Nanobody mutations against a Chloroflexota cupin domain protein

The site on this cupin domain-containing protein from Chloroflexota is mostly loops, rich in glycine and proline, with a few charged residues among them. Much of what it offers is exposed backbone, so a binder has to satisfy polar main-chain groups while finding enough nonpolar surface to rest against. No experimental measurements are used here; all structures and binding effects are computational predictions.

Target sequence: MQAFGDYTVVSHHEFPECSLRVLRLEPGQEVAPHYHAHCAQSYLALDGSVEVRVGEVRTVLAPGQAQRVPTGQVHGIRPVGGPATVLSVSVPPLRADDHFPIGAATGEVVSRE

Starting nanobody (VHH): EVQLVESGGGLVQAGESLRLSCAASGSVISINNSGWYRQPPGKQREGVAAIYSDGVTNYAESVKGRFAISKANAKNTVYLQMNSLRPEDTAVYYCKVRVGIISYWGQGTQVTVSS

The two are predicted to dock like this:
């Protein structure tokens, strides 16, 4: 059960400096609104288009475009106009305990990945 | 517990239309992030159409412009209007609804499009 929405983690790479994730999102899937207390993230569309929400601002990324998410900012991602593939970069590396869901999308306080 | 009942499937000729319905019952306060998936013969299930909690829709490229998803919140029902059907639309169609963090699936309804 995915506490933070549903999507496919195509790959995950952990380095001393950052974490990289490639995510696949089908119509109806999303990365539900959440925030990180310790890392900043950047999202880059690889295939298809994605809408990245940062706070109340929504930006649609075409392939090759990127959006930064500052530490502490609520954000979410969903595909637009079909399925999409996105790269997520977390700096410093995403900690297992640094993912905080918000709103009606969560019934659980703590999730470990 | 939430249960989903799909209806509206059947056998039609290419070019015709069908409307699928998915009624949610049980402990349902509201439907959030609803969609339709399909499993063609011998293939994996694929996403077809979705409607998010804010009303924004998303469609697979193969159905864009022909299919329309909608919902009736007062009835806890999600619809898929399928126009200009093609033989390649033949599949078992499943509705999926998300309530909180739990996803619920219907048992599926067969759509067969003959040429």
């Amino acid at each position: 059960m995915q506490a933070f929405g549903d999507y496919t983690v195509v790959s995950h790479h952990e380095f001393p400096e950052c974490s990289l994730r490639v995510l696949r999102l089908e119509p109806g899937q999303e990365v539900a609104p959440h925030y990180h207390a310790h890392c900043a993230q950047s999202y880059l569309a690889l295939d298809g288009s994605v809408e990245v929400r940062v706070g109340e601002v929504r930006t649609v990324l075409a392939p090759g475009q990127a959006q930064r998410v500052p530490t502490g900012q609520v954000h979410g991602i969903r595909p637009v106009g079909g399925p999409a593939t996105v790269l997520s970069v977390s700096v410093p590396p995403l900690r297992a305990d640094d993912h905080f869901p918000i709103g009606a999308a969560t019934g659980e306080v703590v999730s470990r990945e | 517990e939430v249960q989903l009942v799909e209806s509206g499937g059947g056998l039609v000729q290419a070019g015709e239309s069908l409307r699928l319905s998915c009624a949610a019952s049980g402990s349902v306060i509201s439907i959030n992030n609803s969609g339709w998936y399909r499993q063609p013969p011998g293939k994996q299930r694929e996403g077809v159409a979705a409607i998010y909690s804010d009303g924004v829709t998303n469609y697979a490229e193969s159905v864009k412009g022909r299919f329309a998803i909608s919902k009736a919140n007062a009835k806890n029902t999600v619809y898929l209007q399928m126009n200009s059907l093609r033989p390649e639309d033949t599949a078992v169609y499943y509705c999926k609804v998300r309530v909180g963090i739990i996803s619920y699936w219907g048992q599926g309804t067969q759509v067969t499009v003959s040429s």

Numbering runs sequentially along each chain and follows no antibody scheme. In the starting complex, most contacts come from the binder's CDR2. Ala50 lies against target Pro27, Tyr52 hydrogen-bonds to the backbone of target Gly28 and Gln29, and Asp54 forms a salt bridge with target Arg78, which Tyr52 and Val56 also touch. Binder Asn58, Tyr59 and Lys64 hydrogen-bond to the target backbone between Pro79 and Gly82. Elsewhere, binder Asn33 hydrogen-bonds to target Glu30, while Lys96 and Arg98 pair with target Asp6. Each trial mutates the baseline, the best design so far, which begins as this nanobody.

Trial 1 is Arg98→Lys in CDR3. Per the model, it probably does not alter affinity for the target. Arginine forms a salt bridge with target Asp6, whereas lysine forms one with target Glu30. Trading one ion pair for another appears to come out about even, and the baseline keeps arginine.

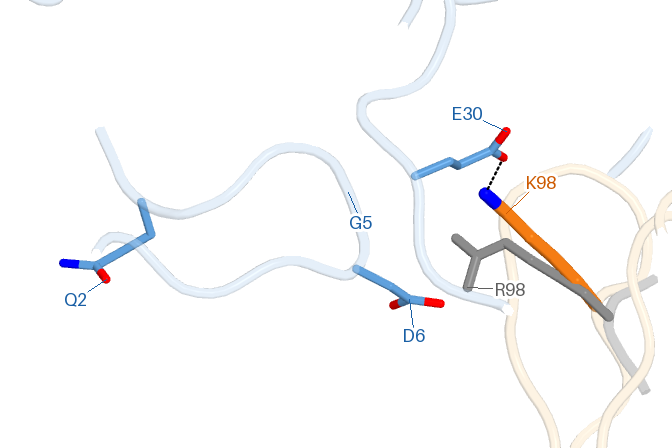
Arg98→Lys beside target Gln2, Gly5, Asp6 and Glu30, with the old side chain gray, the new one orange and target residues blue. In every panel, a dashed line is a polar contact in that particular model; some don't hold up in repeat predictions, and the text doesn't count them.

In trial 2, variant Asp54→Ser behaves as a severely compromised binder in the prediction. Serine is small and polar but has no charge to pair with target Arg78, and no reliable binding arrangement emerges. The aspartate's salt bridge may be an anchor for CDR2. The baseline stands.

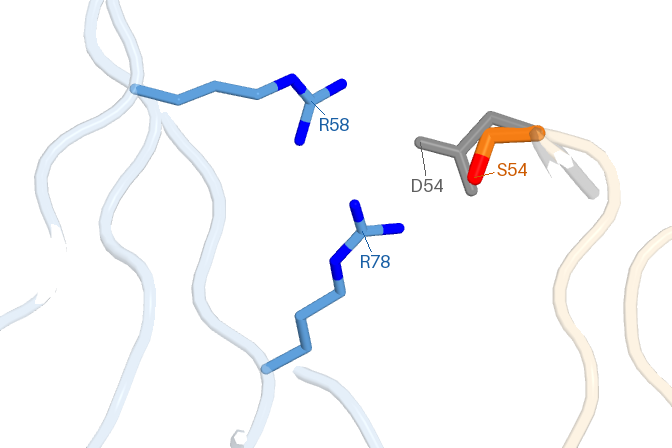
Asp54→Ser laid onto the earlier design's pose, with target Arg58 and Arg78.

Trial 3, Asn58→Arg in CDR2, is predicted to be a strongly affinity-reducing change. Asparagine hydrogen-bonds to the backbone of target Pro79, Gly81 and Gly82 and nestles against Pro27 and Val80. With arginine the docking becomes uncertain, plausibly because a long, charged side chain cannot reproduce the fit of a compact amide. Asparagine stays.

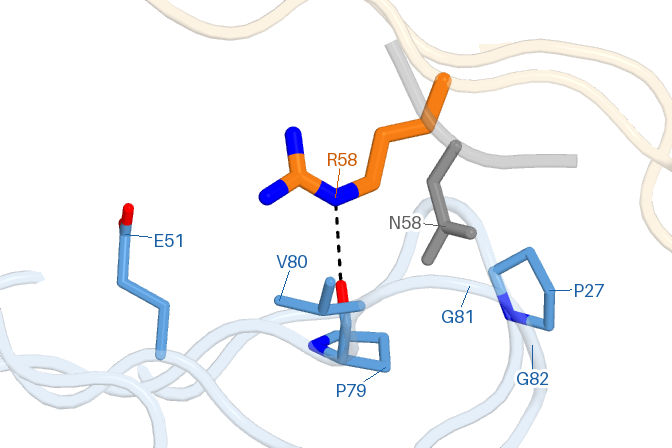
Asn58→Arg with target Pro27, Glu51 and Pro79 through Gly82.

Trial 4 is Asp54→Trp, which per the model probably lowers affinity a great deal. A bulky, neutral indole replaces the carboxylate that pairs with target Arg78, and the binder has no well-defined placement. Aromatic rings can stack on arginine, but nothing suggests such compensation here. The mutation is dropped.

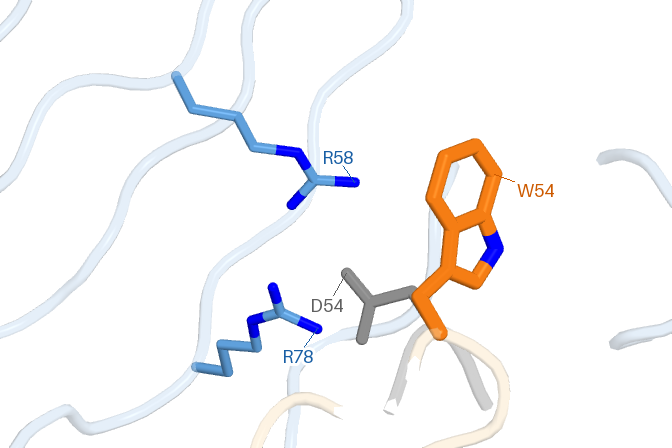
Asp54→Trp superimposed on the earlier design's pose, with target Arg58 and Arg78.

In trial 5, variant Asp54→Gly is modelled as a much weaker binder. Removing the side chain removes the bridge to target Arg78 and leaves the complex poorly defined. Small and large replacements fare alike, which points to the lost interaction more than to crowding. The baseline is unchanged.

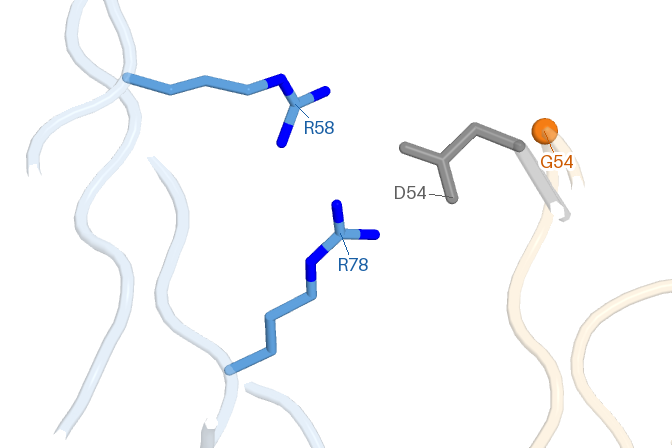
Asp54→Gly placed on the earlier design's pose, near target Arg58 and Arg78.

Trial 6, Asn58→Asp, is computed to be an affinity-reducing change. Aspartate has nearly the shape of asparagine, yet the binder can no longer be placed with confidence. A likely reason is that the amide donates hydrogen bonds to backbone carbonyls between target Pro79 and Gly82, which a carboxylate cannot do. The mutation is not kept.

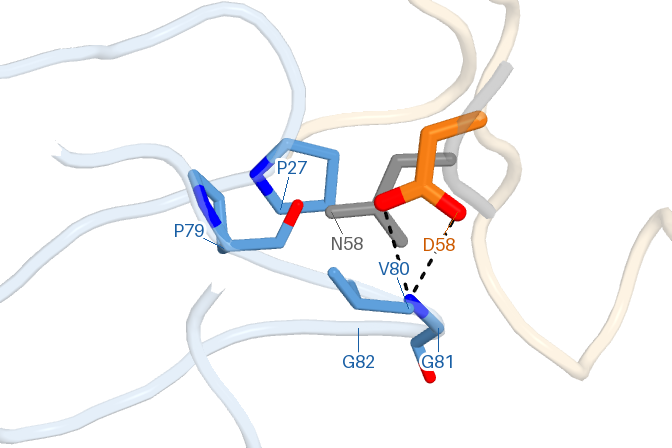
Asn58→Asp with target Pro27 and Pro79 through Gly82.

Trial 7 is Tyr52→Phe in CDR2. Per the model, it probably lowers affinity sharply. Tyrosine rests against target Gly28 and Arg78 and hydrogen-bonds to the backbone of Gly28 and Gln29. Phenylalanine lacks only the hydroxyl, yet gives no dependable pose, suggesting that the ring needs its polar tip to stay seated. Tyrosine remains.

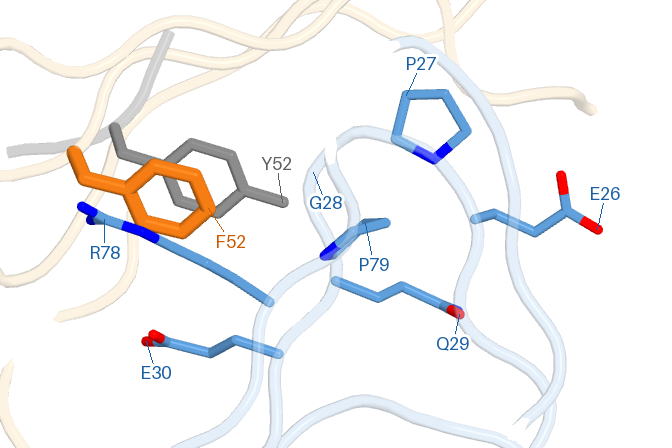
Tyr52→Phe with target Glu26 through Glu30, Arg78 and Pro79.

In trial 8, variant Asp54→Glu behaves as a badly compromised binder in the calculation. The negative charge survives, but the arrangement built around the bridge to target Arg78 becomes uncertain. Glutamate is one methylene longer, so the position of the carboxylate seems to matter along with its charge. The baseline keeps aspartate.

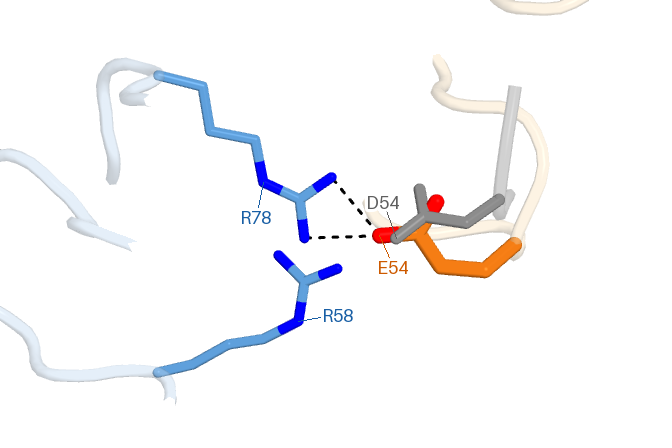
Asp54→Glu beside target Arg58 and Arg78.

Trial 9, Ala50→Val in CDR2, is a strongly affinity-reducing change in the modelled complex. The alanine methyl sits against target Pro27, while the valine variant finds no convincing fit. There is probably too little room against the proline ring for a branched side chain. Alanine stays.

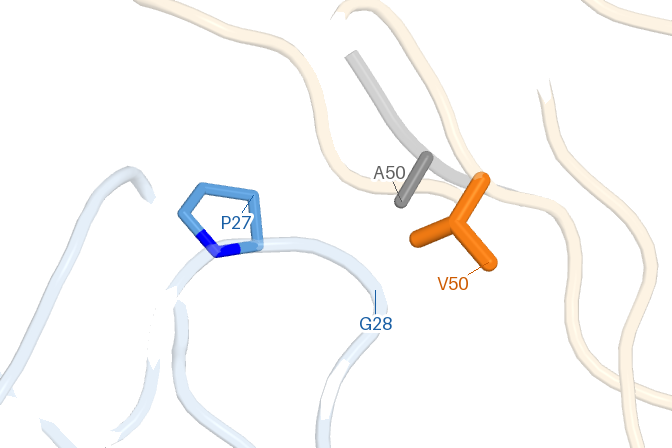
Ala50→Val with target Pro27 and Gly28.

Trial 10 is Ser34→Thr in CDR1, which per the model probably boosts affinity. Neither residue makes a lasting contact with the target, so the contacts do not explain the gain. The added methyl might steady the binder's own structure. Thr34 enters the baseline.

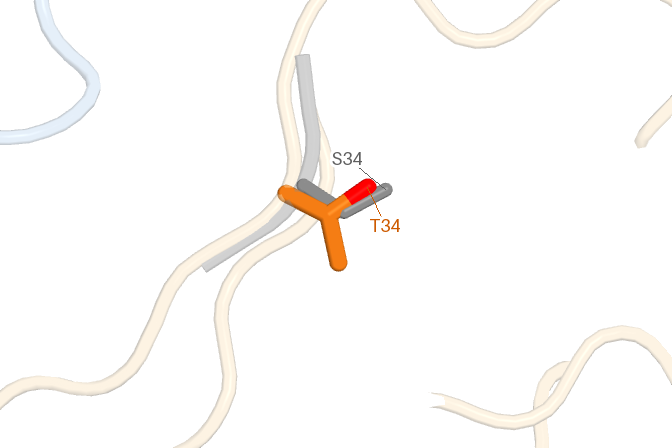
Ser34→Thr, with no target residue close enough to be drawn.

In trial 11, the CDR3 variant Lys96→Gly behaves as an improved binder in the prediction. The salt bridge to target Asp6 disappears, and glycine only grazes target Phe4, but the pose shifts. Binder Tyr37 now lies against target Phe4 and hydrogen-bonds to Gln29, and binder Arg45 meets target Met1, while binder Arg98 loses its packing against Asp6. Removing the long lysine may let the target's N-terminal segment settle against the framework, outweighing the lost ion pair. Gly96 is carried forward with Thr34.

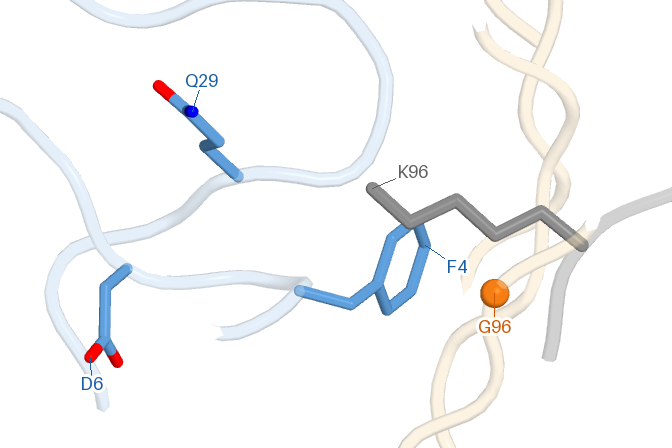
Lys96→Gly with target Phe4, Asp6 and Gln29.

Trial 12, Asn58→Ser, is predicted to be a heavily affinity-reducing change. Serine still touches target Pro27 but loses the packing against Gly82 and the backbone hydrogen bonds to Pro79, Gly81 and Gly82. Binder Tyr52 also loses its packing against target Gln29. Serine appears too short to stand in for the amide, and it is discarded.

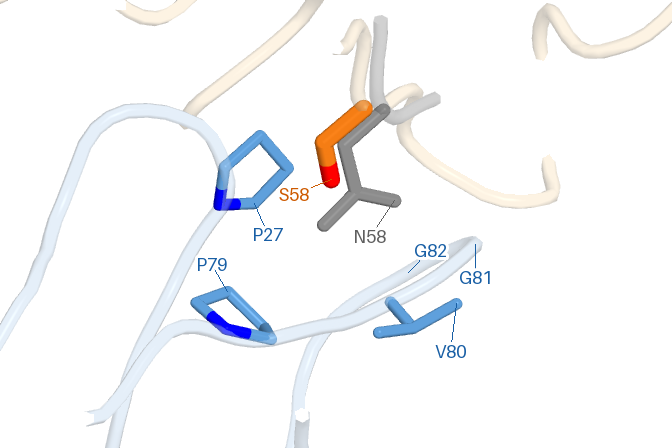
Asn58→Ser with target Pro27 and Pro79 through Gly82.

Trial 13 is Ile102→Val in CDR3. Per the model, it probably leaves affinity about the same. Neither side chain consistently reaches the target, so trimming a methyl group has little to disturb at the interface. The baseline retains isoleucine.

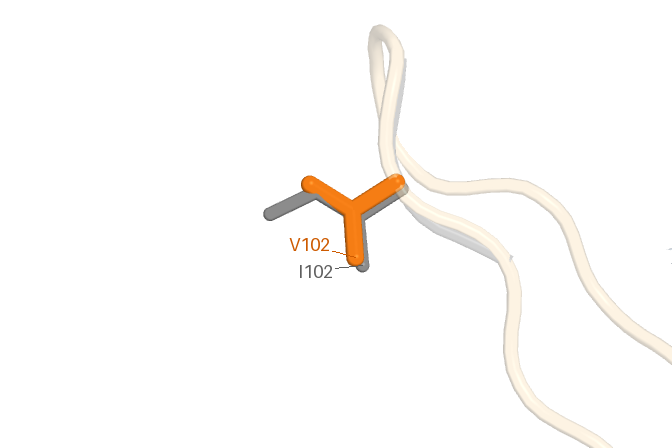
Ile102→Val, with no target residue near enough to show.

In trial 14, Asn58→Arg, now on the baseline carrying Thr34 and Gly96, gives a far poorer predicted binder. The amide's hydrogen bonds to the target backbone again give way to an uncertain pose. The changes elsewhere do not appear to relax the need for asparagine, which stays.

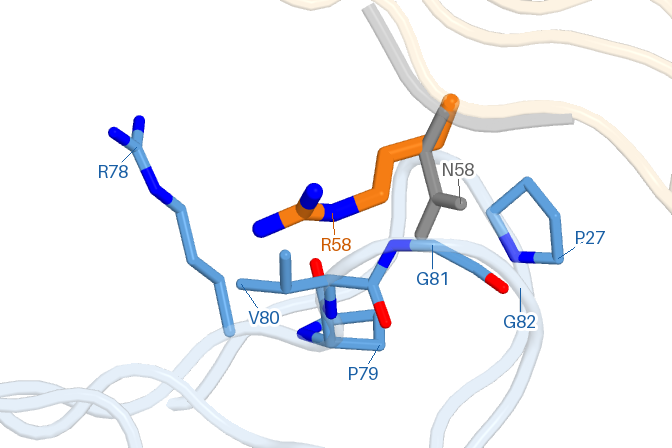
Asn58→Arg laid onto the earlier design's pose, with target Pro27 and Arg78 through Gly82.

Trial 15, Ile31→Thr in CDR1, is computed to be an affinity-enhancing change. Position 31 has no persistent target contact before or after, but binder framework residue Trp105 gains a contact with target Ala3. The smaller, more polar threonine presumably acts indirectly, by a route the contacts do not reveal. Thr31 joins the baseline.

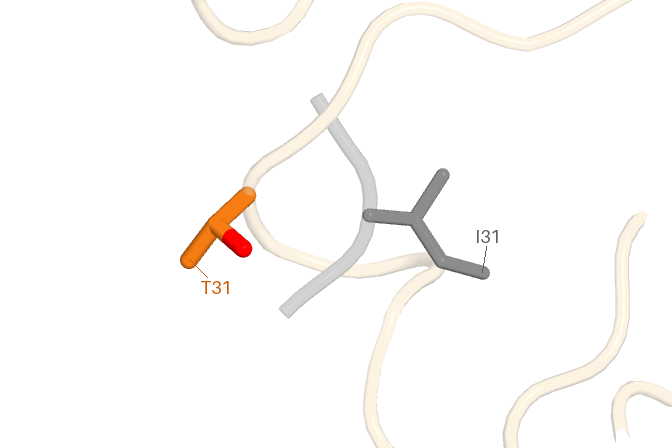
Ile31→Thr with the old binder laid onto the new pose and no target residue close enough to be drawn.

Trial 16 is Asp54→Arg, which per the model probably lowers affinity by a wide margin. The salt-bridge partner of target Arg78 becomes a longer residue of like charge, and no trustworthy complex results. Repulsion likely adds to the loss of the ion pair. Aspartate is retained.

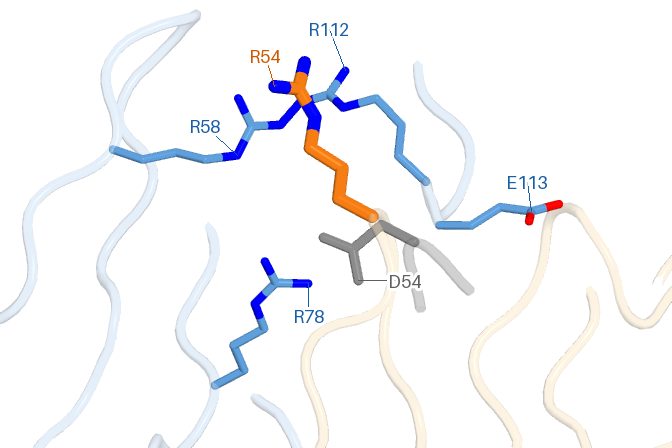
Asp54→Arg with target Arg58, Arg78, Arg112 and Glu113.

In trial 17, the CDR2 variant Tyr59→Phe is modelled as a binder equivalent to the baseline. By this stage tyrosine only brushes target Pro27, Gly82 and Pro83, and phenylalanine does the same. Unlike the hydroxyl of binder Tyr52, this one seems to contribute little. The baseline keeps tyrosine.

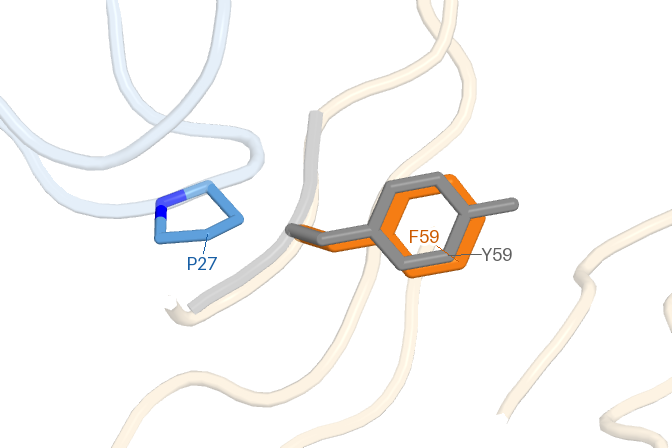
Tyr59→Phe beside target Pro27.

The best design overall is Ile31→Thr + Ser34→Thr + Lys96→Gly. It is predicted to bind far better than the starting nanobody, and its interface is modelled with confidence.

Final sequence: EVQLVESGGGLVQAGESLRLSCAASGSVISTNNTGWYRQPPGKQREGVAAIYSDGVTNYAESVKGRFAISKANAKNTVYLQMNSLRPEDTAVYYCGVRVGIISYWGQGTQVTVSS

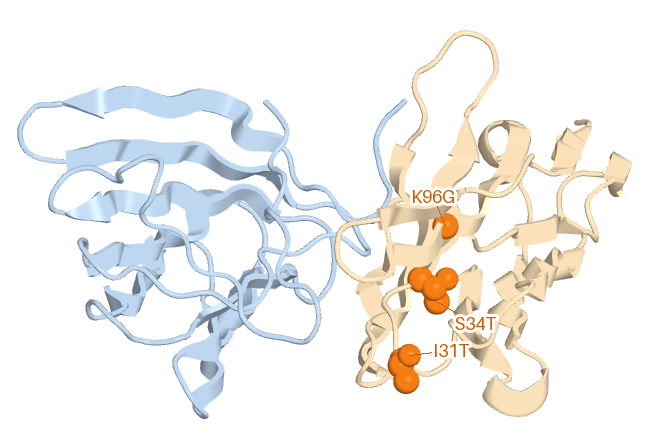
The whole final complex, with the target pale blue, the binder pale orange and the side chains that differ from the start as orange spheres.

Against this target, the predictions favor a closely fitted CDR2. That means a small alanine at 50 against target Pro27, a tyrosine at 52 with its hydroxyl available to the Gly28 and Gln29 backbone, a short aspartate at 54 for Arg78, and an asparagine amide at 58 for the backbone of Pro79 and Gly82. Binder Asn33, Val56 and Lys64 add supporting contacts, though no trial tests them.

The predictions also favor glycine over lysine at 96, with the target's N-terminal segment lying against the framework and CDR3. In the final complex, binder Tyr37, Arg98, Ser103 and Trp105 surround target Phe4, Arg45 and Trp105 touch target Met1, and Arg98 pairs with target Asp6. Threonine is favored at 31 and 34, apparently indirectly, while the conservative swaps at 98, 102 and 59 make little difference. The changes to avoid, on these predictions, are added bulk at 50, loss of the hydroxyl at 52, a different charge or reach at 54, and replacement of the amide at 58.